# Mutating a nanobody against a DUF995 protein

A single tryptophan stands out at this site on a DUF995 domain-containing protein from Rhizobiaceae. It lies among strands rich in hydrophobic side chains, while the site's loops carry many charges.

Target sequence: MRKMLSTVGALTFLLSGISAYAVDLPTGAKKVTMEEFKAFADGKHVKVEIFDLEKPVTGDLVWSWKKGTISGKANVDGKMVDVKTKLTFKDGKACSNGKGEKPSCHSIYIDGNKFYEVRDDMKVHAVSTVG

Starting nanobody: QVQLQESGGGLVQPGGSLRLSCAASGFISIYSVLSWVRQAPGEGREWVSDIRVDDGDTYYADSVKGRFTIARDNVKNTLYLLMDSLKSDDTAVYYCARSVLLFGPIVPPLYWGQGTQVTVSS

Backbone model:
């Protein structure tokens, strides 16, 4: 009797071709609860990149559960702006909004020292690097 | 890559109406806010109206409420400003602009059009 050769499925992902307006969610990224997200990010400085705009937007932000805010500074098309938005949570999503605005809500995925804000259509809105 | 081009300006009598158009090319994010801003001679720029791309909600400056209507055609990627009951104080260059919602509506616009002149005189 001959042994069957086992098939080893090695998936090699080539991260190539960055669109100015899109980034793929890494296959190793794990969707997290809001309690897990808090443990990962609360009170820490993060560097954010936002990809589903016409150009990338970057920033230095703090997500604060105690204050209920996301705050800091962002570079928007070469102009530095202050950021302060309300942080809330709904249906396992992290939500943010400016004063008087409707919230924008995203699922959170974590991979390494990064977290990903992911839209309902599974497109990546933003990537934040902790630390 | 995003370009904004206004049209539809002109000379109109007080009490008249005018419709401005802004053709947008390129990618428009669902997080965008599309705006009309005007600048009268010798004045700074004055915000007129916003529309949110994600849900179509509209906002107006007090000086134009009840007289102006902002609208968007998502298929044609065109922004409109319908101006009714025009006054001499509405004389200005009108710009369409685009900014991002994530930083609130006060974030300076990322892109501007070249403007279209509206003149209200008898």
């Amino acid at each position: 009797m001959r042994k069957m050769l086992s098939t080893v499925g090695a998936l090699t992902f080539l991260l190539s071709g960055i669109s100015a307006y899109a980034v793929d969610l890494p296959t190793g990224a794990k969707k997290v609860t809001m309690e897990e997200f808090k443990a990962f990010a609360d009170g820490k400085h993060v560097k954010v990149e936002i990809f589903d705009l016409e150009k990338p937007v970057t920033g230095d932000l703090v997500w604060s559960w105690k204050k209920g805010t996301i705050s800091g500074k962002a570079n928007v098309d070469g102009k530095m702006v202050d950021v302060k938005t309300k942080l809330t949570f709904k249906d396992g999503k992290a939500c943010s909004n400016g004063k008087g605005e409707k919230p924008s809500c995203h699922s959170i995925y974590i991979d390494g020292n990064k977290f990903y804000e992911v839209r309902d259509d599974m497109k990546v809105h933003a990537v934040s690097t902790v630390g | 890559q995003v370009q904004l081009q206004e049209s539809g300006g002109g000379l109109v009598q007080p009490g008249g109406s005018l419709r401005l158009s802004c053709a947008a090319s390129g990618f428009i994010s669902i997080y965008s806010v599309l705006s009309w801003v005007r600048q009268a001679p010798g004045e700074g720029r004055e915000w007129v109206s916003d529309i949110r791309v994600d849900d179509g909600d509209t906002y107006y400056a007090d000086s134009v409420k009840g007289r102006f209507t902002i609208a968007r055609d998502n298929v044609k990627n065109t922004l409109y400003l319908l101006m009714d009951s025009l006054k001499s104080d509405d004389t200005a260059v009108y710009y369409c602009a685009r900014s991002v919602l994530l930083f609130g509506p006060i974030v300076p616009p990322l892109y501007w059009g070249q403007g279209t002149q509206v003149t209200v005189s008898s």

All structures and outcomes here come from computer prediction, and none is measured in an experiment. Residues are numbered sequentially along each chain, not by an antibody scheme. Each mutant is made from, and compared with, the best design so far, called the working design. The starting nanobody has no reliable placement on the target.

## F103Y

Q: What does adding a hydroxyl in CDR3 with F103Y do?

A: The mutant is predicted to bind far more tightly and becomes the working design. A defined pose appears, with Y103 against target L61, W63, I70 and V83. Its backbone hydrogen-bonds to target T85, S96 and N97, and its side chain to E117. Tyrosine probably suits this pocket by pairing a greasy ring with a polar tip.

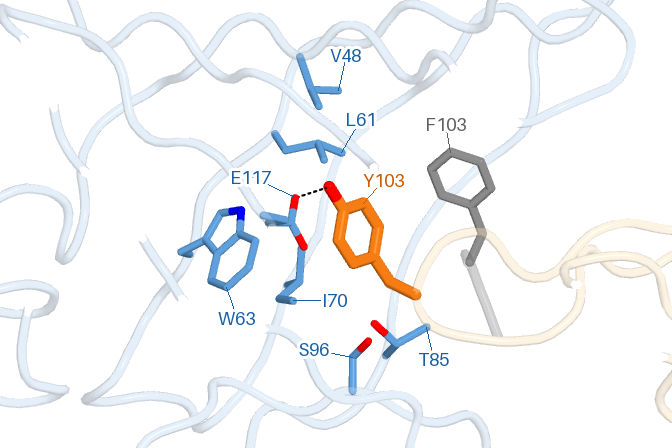
F103Y near target W63, I70 and E117, with the old binder laid onto the new pose (old side chain gray, new orange, target residues blue). These views use one predicted model apiece and draw its polar contacts as dashes; the text counts only contacts that most of the models share.

## I28H and Y31T

Q: How does CDR1 respond to I28H with Y31T?

A: The pair is predicted to be very harmful. Y31 had contacted target D52, L53, H106, R119 and H125, whereas I28 only grazed target E54. The pose becomes uncertain. Losing the tyrosine is the likelier cause, though the mutations are not separated.

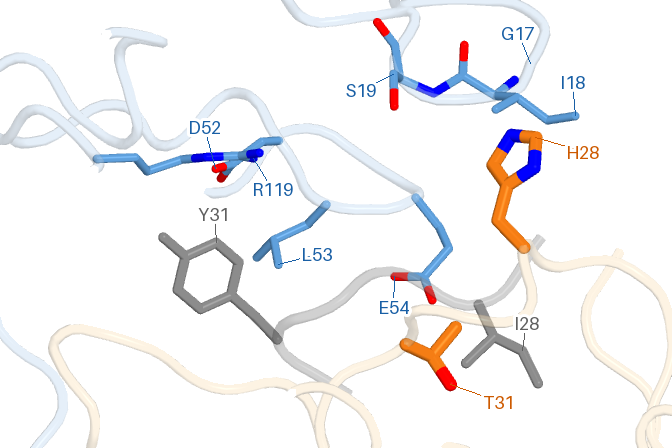
I28H and Y31T laid onto the earlier pose, near target D52, L53, E54 and R119.

## Y103L

Q: What follows when Y103L puts leucine in the pocket?

A: Predicted binding is much weaker, and the nanobody has no dependable pose. Leucine is hydrophobic but lacks the ring and the hydroxyl that reached target E117, suggesting that greasiness alone is insufficient.

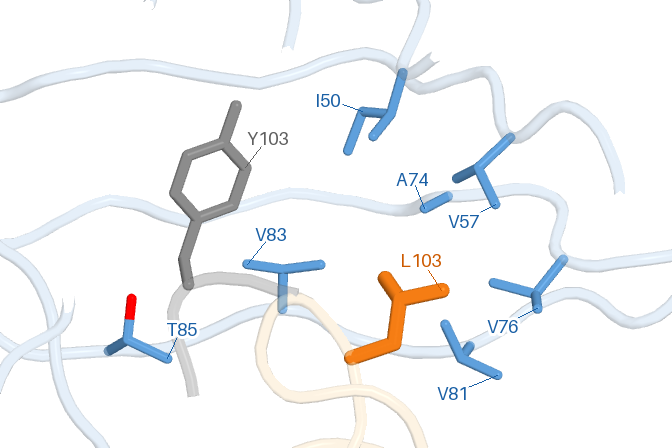
Y103L laid onto the earlier pose, near target I50, V57, V83 and T85.

## Y103F and L110F

Q: What about two CDR3 phenylalanines, Y103F and L110F?

A: This is a far poorer predicted binder, with no settled placement. L110 had rested on target V76, and F103 cannot hydrogen-bond to target E117. The missing hydroxyl could explain the result, as in the starting design, but L110F may contribute.

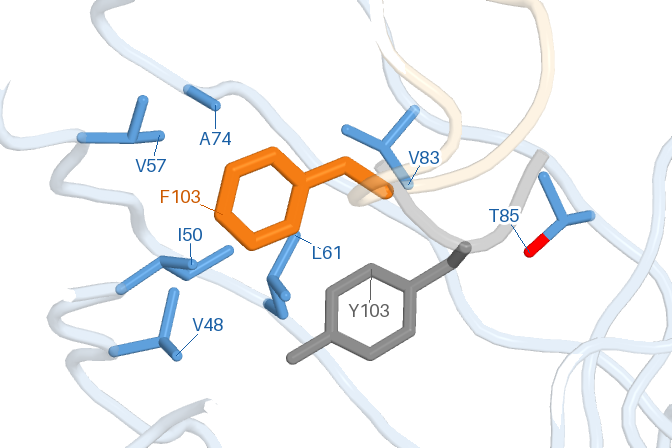
Y103F laid onto the earlier pose, near target I50, L61, V83 and T85.

## V100F

Q: How does V100F, which enlarges a CDR3 side chain, fare?

A: It is predicted to boost binding and is carried forward. Valine only brushed target E54, while phenylalanine lies against target L53, V57 and V76, apparently covering a hydrophobic patch beyond valine's reach. Binder Y31 also gains a hydrogen bond to target H125.

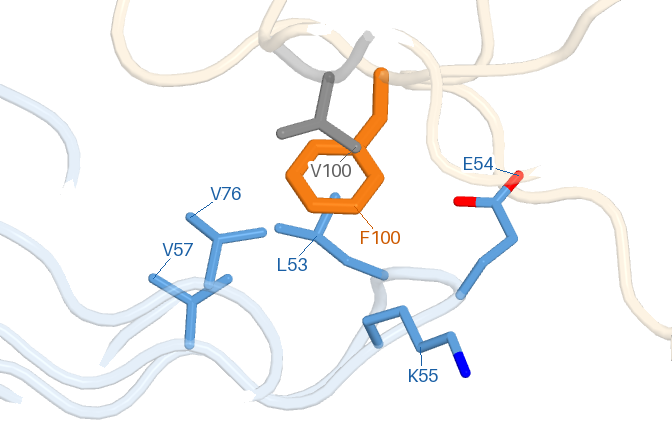
V100F beside target L53, V57 and V76.

## Y31Q

Q: What happens when Y31Q trades a CDR1 ring for an amide?

A: Predicted binding falls sharply. The pose is no longer reliable without Y31, which touched target D52, L53 and R119 and hydrogen-bonded to H106 and H125. Glutamine can also form hydrogen bonds, so the broad, rigid ring probably matters.

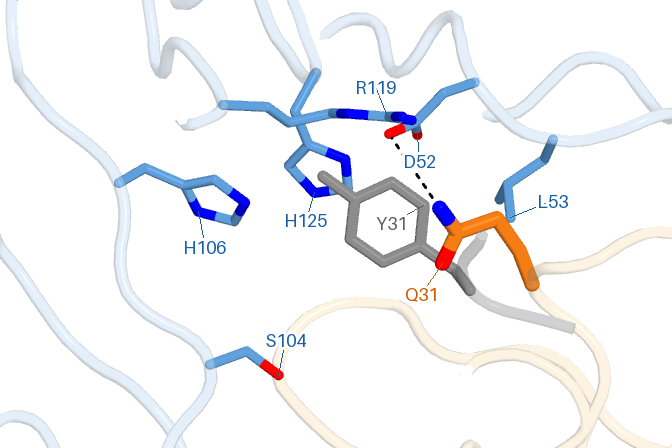
Y31Q among target D52, L53, H106, R119 and H125.

## F100W and Y111N

Q: What comes of combining F100W and Y111N in CDR3?

A: The mutant is predicted to bind far more weakly. W100 keeps the hydrophobic contacts and adds a hydrogen bond to target E54, but N111 gives up the tyrosine's contact with target K55, and CDR1 contacts shift. Either the extra bulk or the lost tyrosine could be responsible.

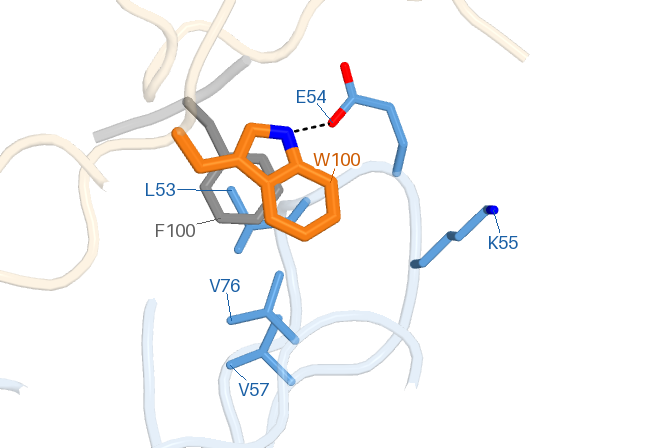
F100W beside target L53, E54, V57 and V76.

## I106L

Q: Does moving a side-chain branch in CDR3 with I106L matter?

A: The mutation is predicted to be harmless but brings no gain, so I106 stays. Isoleucine skims target E101 and leucine finds no steady partner, suggesting that little depends on this contact.

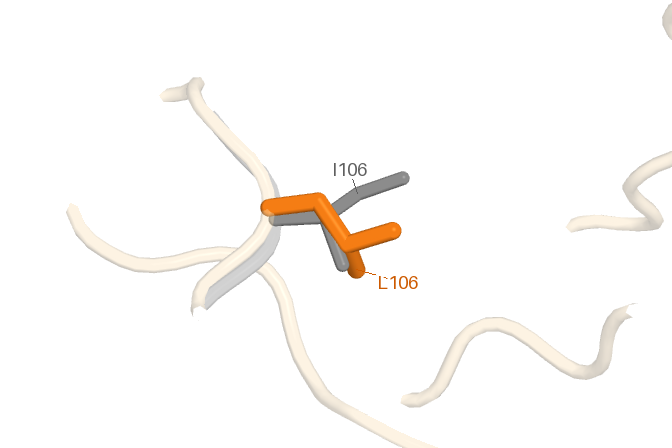
I106L, with no target residue close enough to be drawn.

## G104H

Q: What does a side chain at CDR3's glycine, through G104H, do?

A: It is predicted to diminish binding greatly. Glycine lightly touched target S96, N97, G98 and E101. Histidine instead meets target V83 and T85, while binder P105 loses its T85 contact. The loop may need glycine's small size or flexibility next to Y103.

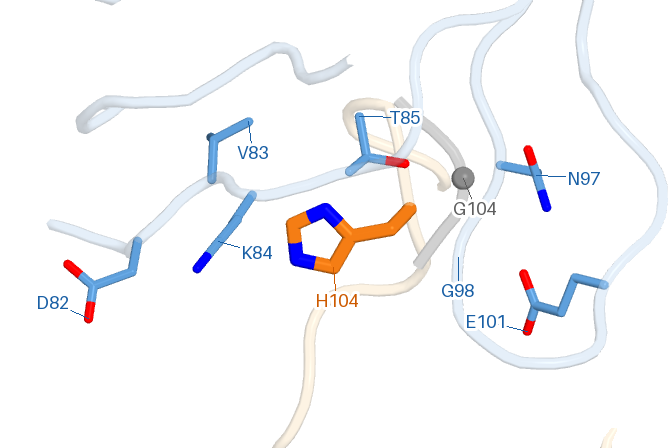
G104H near target V83, T85, N97 and G98.

## S32N

Q: How does the larger polar side chain of S32N fare in CDR1?

A: The mutant is a poorer predicted binder. Both residues hydrogen-bond to target E54, but binder S29 switches from E54 to the target's D52 backbone, and binder L102 leaves target V57. Serine may simply fit the space better.

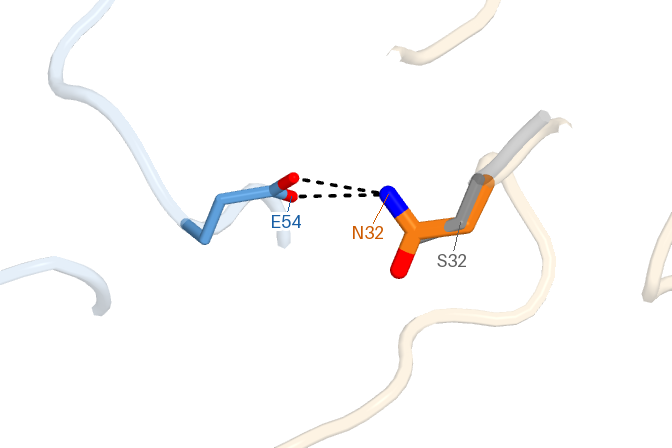
S32N beside target E54.

## I28L

Q: What is the effect of I28L in CDR1?

A: Predicted binding is about the same, and the working design keeps I28. Either side chain scarcely reaches target E54. Binder S29 loses its hydrogen bonds to that glutamate, so they appear dispensable.

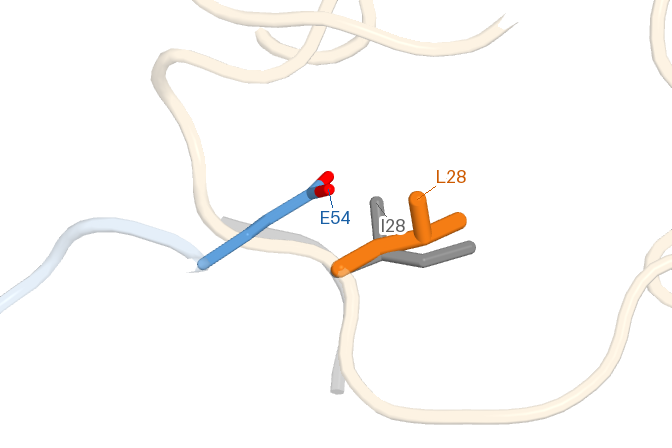
I28L beside target E54.

## Y103I

Q: How does the pocket take to isoleucine in Y103I?

A: This is a much poorer predicted binder. With the ring against target W63 and the hydrogen bond to target E117 gone, no trustworthy pose remains. Like leucine and phenylalanine, isoleucine offers the glutamate no polar partner, a plausible shared cause.

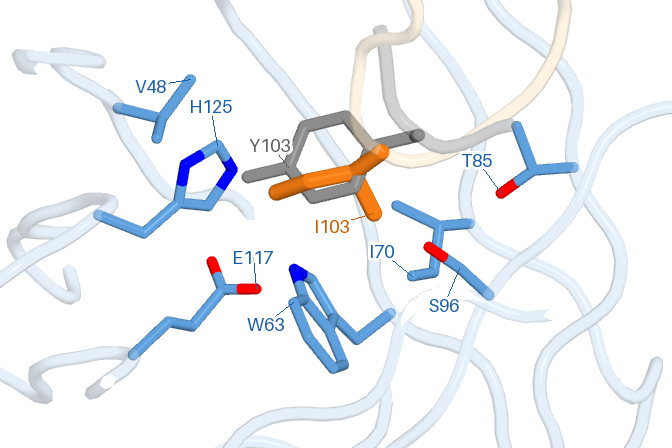
Y103I near target W63, I70, S96 and E117.

## P105Q

Q: What happens when P105Q replaces a CDR3 proline?

A: The mutation is predicted to be helpful and joins the working design. Glutamine keeps proline's contact with target T85 and adds hydrogen bonds to the backbone of target D82 and K84. Its amide probably satisfies exposed groups along that strand, which proline's side chain cannot do.

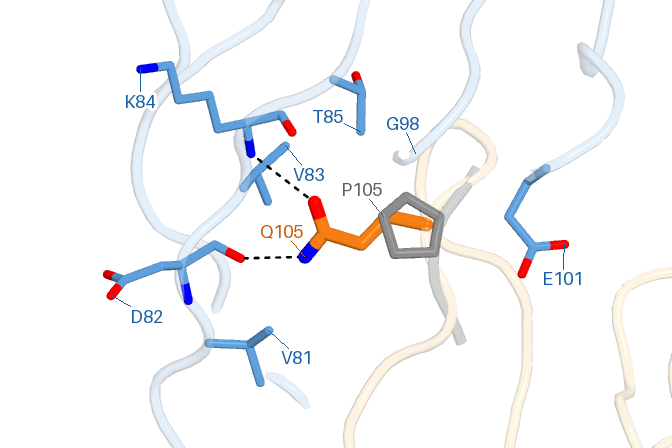
P105Q alongside target D82, K84 and T85.

## D54G and L110H

Q: What do D54G in CDR2 and L110H in CDR3 do together?

A: The mutant is predicted to bind more tightly, and both mutations are kept. L110 touched target V76, whereas H110 sits against target E54 and K55 and hydrogen-bonds to E54. Binder position 54 has no steady contact before or after, though neighbouring D55 loses a salt bridge to target K102. Histidine's fit to the charged loop is an appealing explanation, but neither mutation is tested alone.

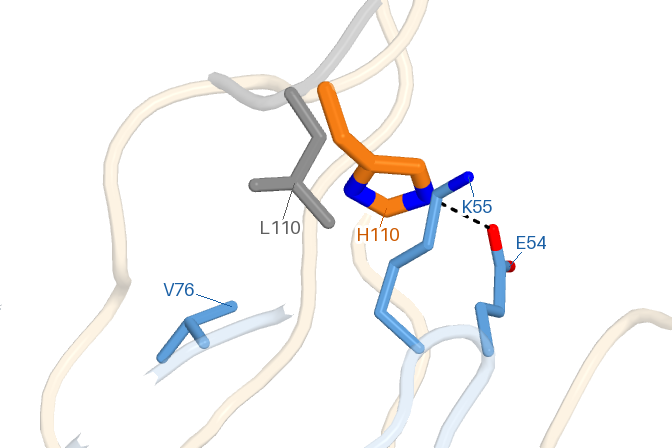
L110H near target E54, K55 and V76.

## S32M and Y103N

Q: How does S32M in CDR1 combine with Y103N in CDR3?

A: The pair is predicted to diminish binding. M32 loses serine's hydrogen bond to target E54. N103 keeps a backbone hydrogen bond to target S96 but gives up the pocket packing and the bond to E117. Either loss could matter. A pose survives, perhaps supported by the mutations already adopted.

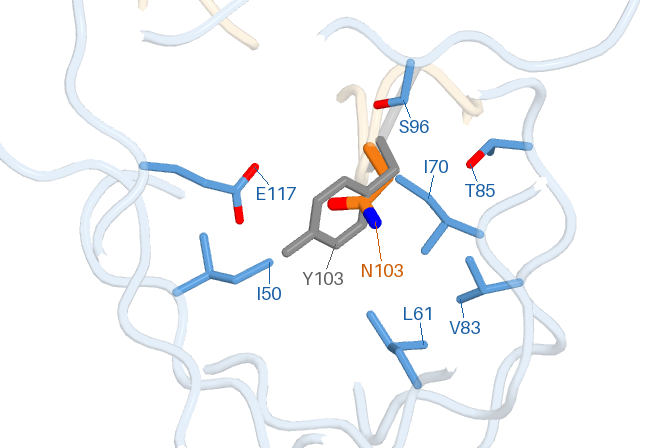
Y103N near target L61, I70, S96 and E117.

## Y31Q in a new background

Q: What does Y31Q do with G54, Q105 and H110 in the binder?

A: It is again predicted to be very harmful. This time a pose remains, with Q31 touching target L53 and H125, but both hydrogen bonds to the target histidines disappear, along with the D52 and R119 contacts. Glutamine seems unable to span this surface.

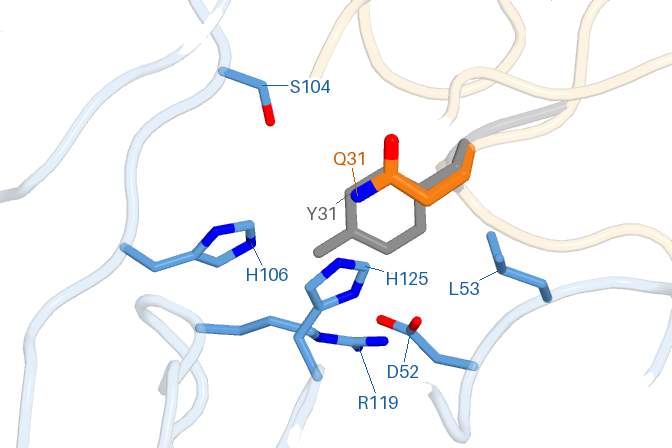
Y31Q among target L53, H106, R119 and H125.

## I106L in a new background

Q: How does I106L fare in the current working design?

A: Predicted binding is essentially unchanged, so it is not adopted. I106 now rests on target E101 and leucine loosens that contact, which again seems to count for little.

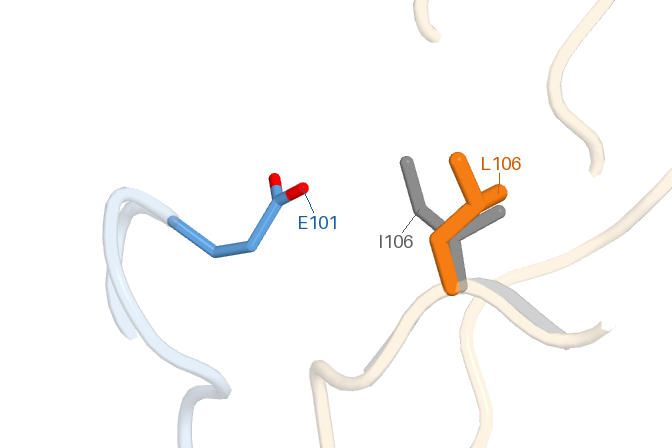
I106L beside target E101.

## The resulting design

The best design carries D54G, V100F, F103Y, P105Q and L110H. It has a confidently modelled interface and is a far better predicted binder than the start.

Final sequence: QVQLQESGGGLVQPGGSLRLSCAASGFISIYSVLSWVRQAPGEGREWVSDIRVGDGDTYYADSVKGRFTIARDNVKNTLYLLMDSLKSDDTAVYYCARSFLLYGQIVPPHYWGQGTQVTVSS

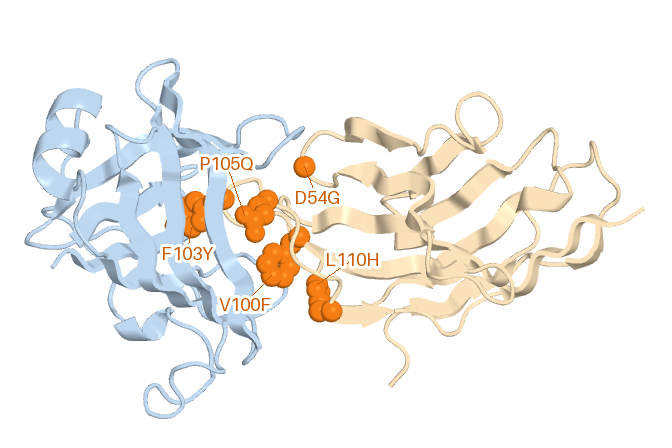
The whole final complex, with the target pale blue, the binder pale orange and side chains that differ from the start as orange spheres.

## What this target wants

The predictions favor two tyrosine anchors on the binder. Y103 fills the pocket around target W63 and hydrogen-bonds to E117, while Y31 spans target L53, H106 and H125. They also favor phenylalanine at binder position 100 for the hydrophobic patch, glycine at 104, and glutamine at 105 to reach the target's backbone.

In the final model, binder S32 and H110 hydrogen-bond to target E54, and binder R98 forms a salt bridge with it. H110 is supported only in combination with G54.

The predictions argue against purely hydrophobic residues at binder position 103, giving up the ring at 31, adding bulk at 104 or 32, and pairing F100W with Y111N. Swapping isoleucine for leucine at 28 or 106 is expected to change little.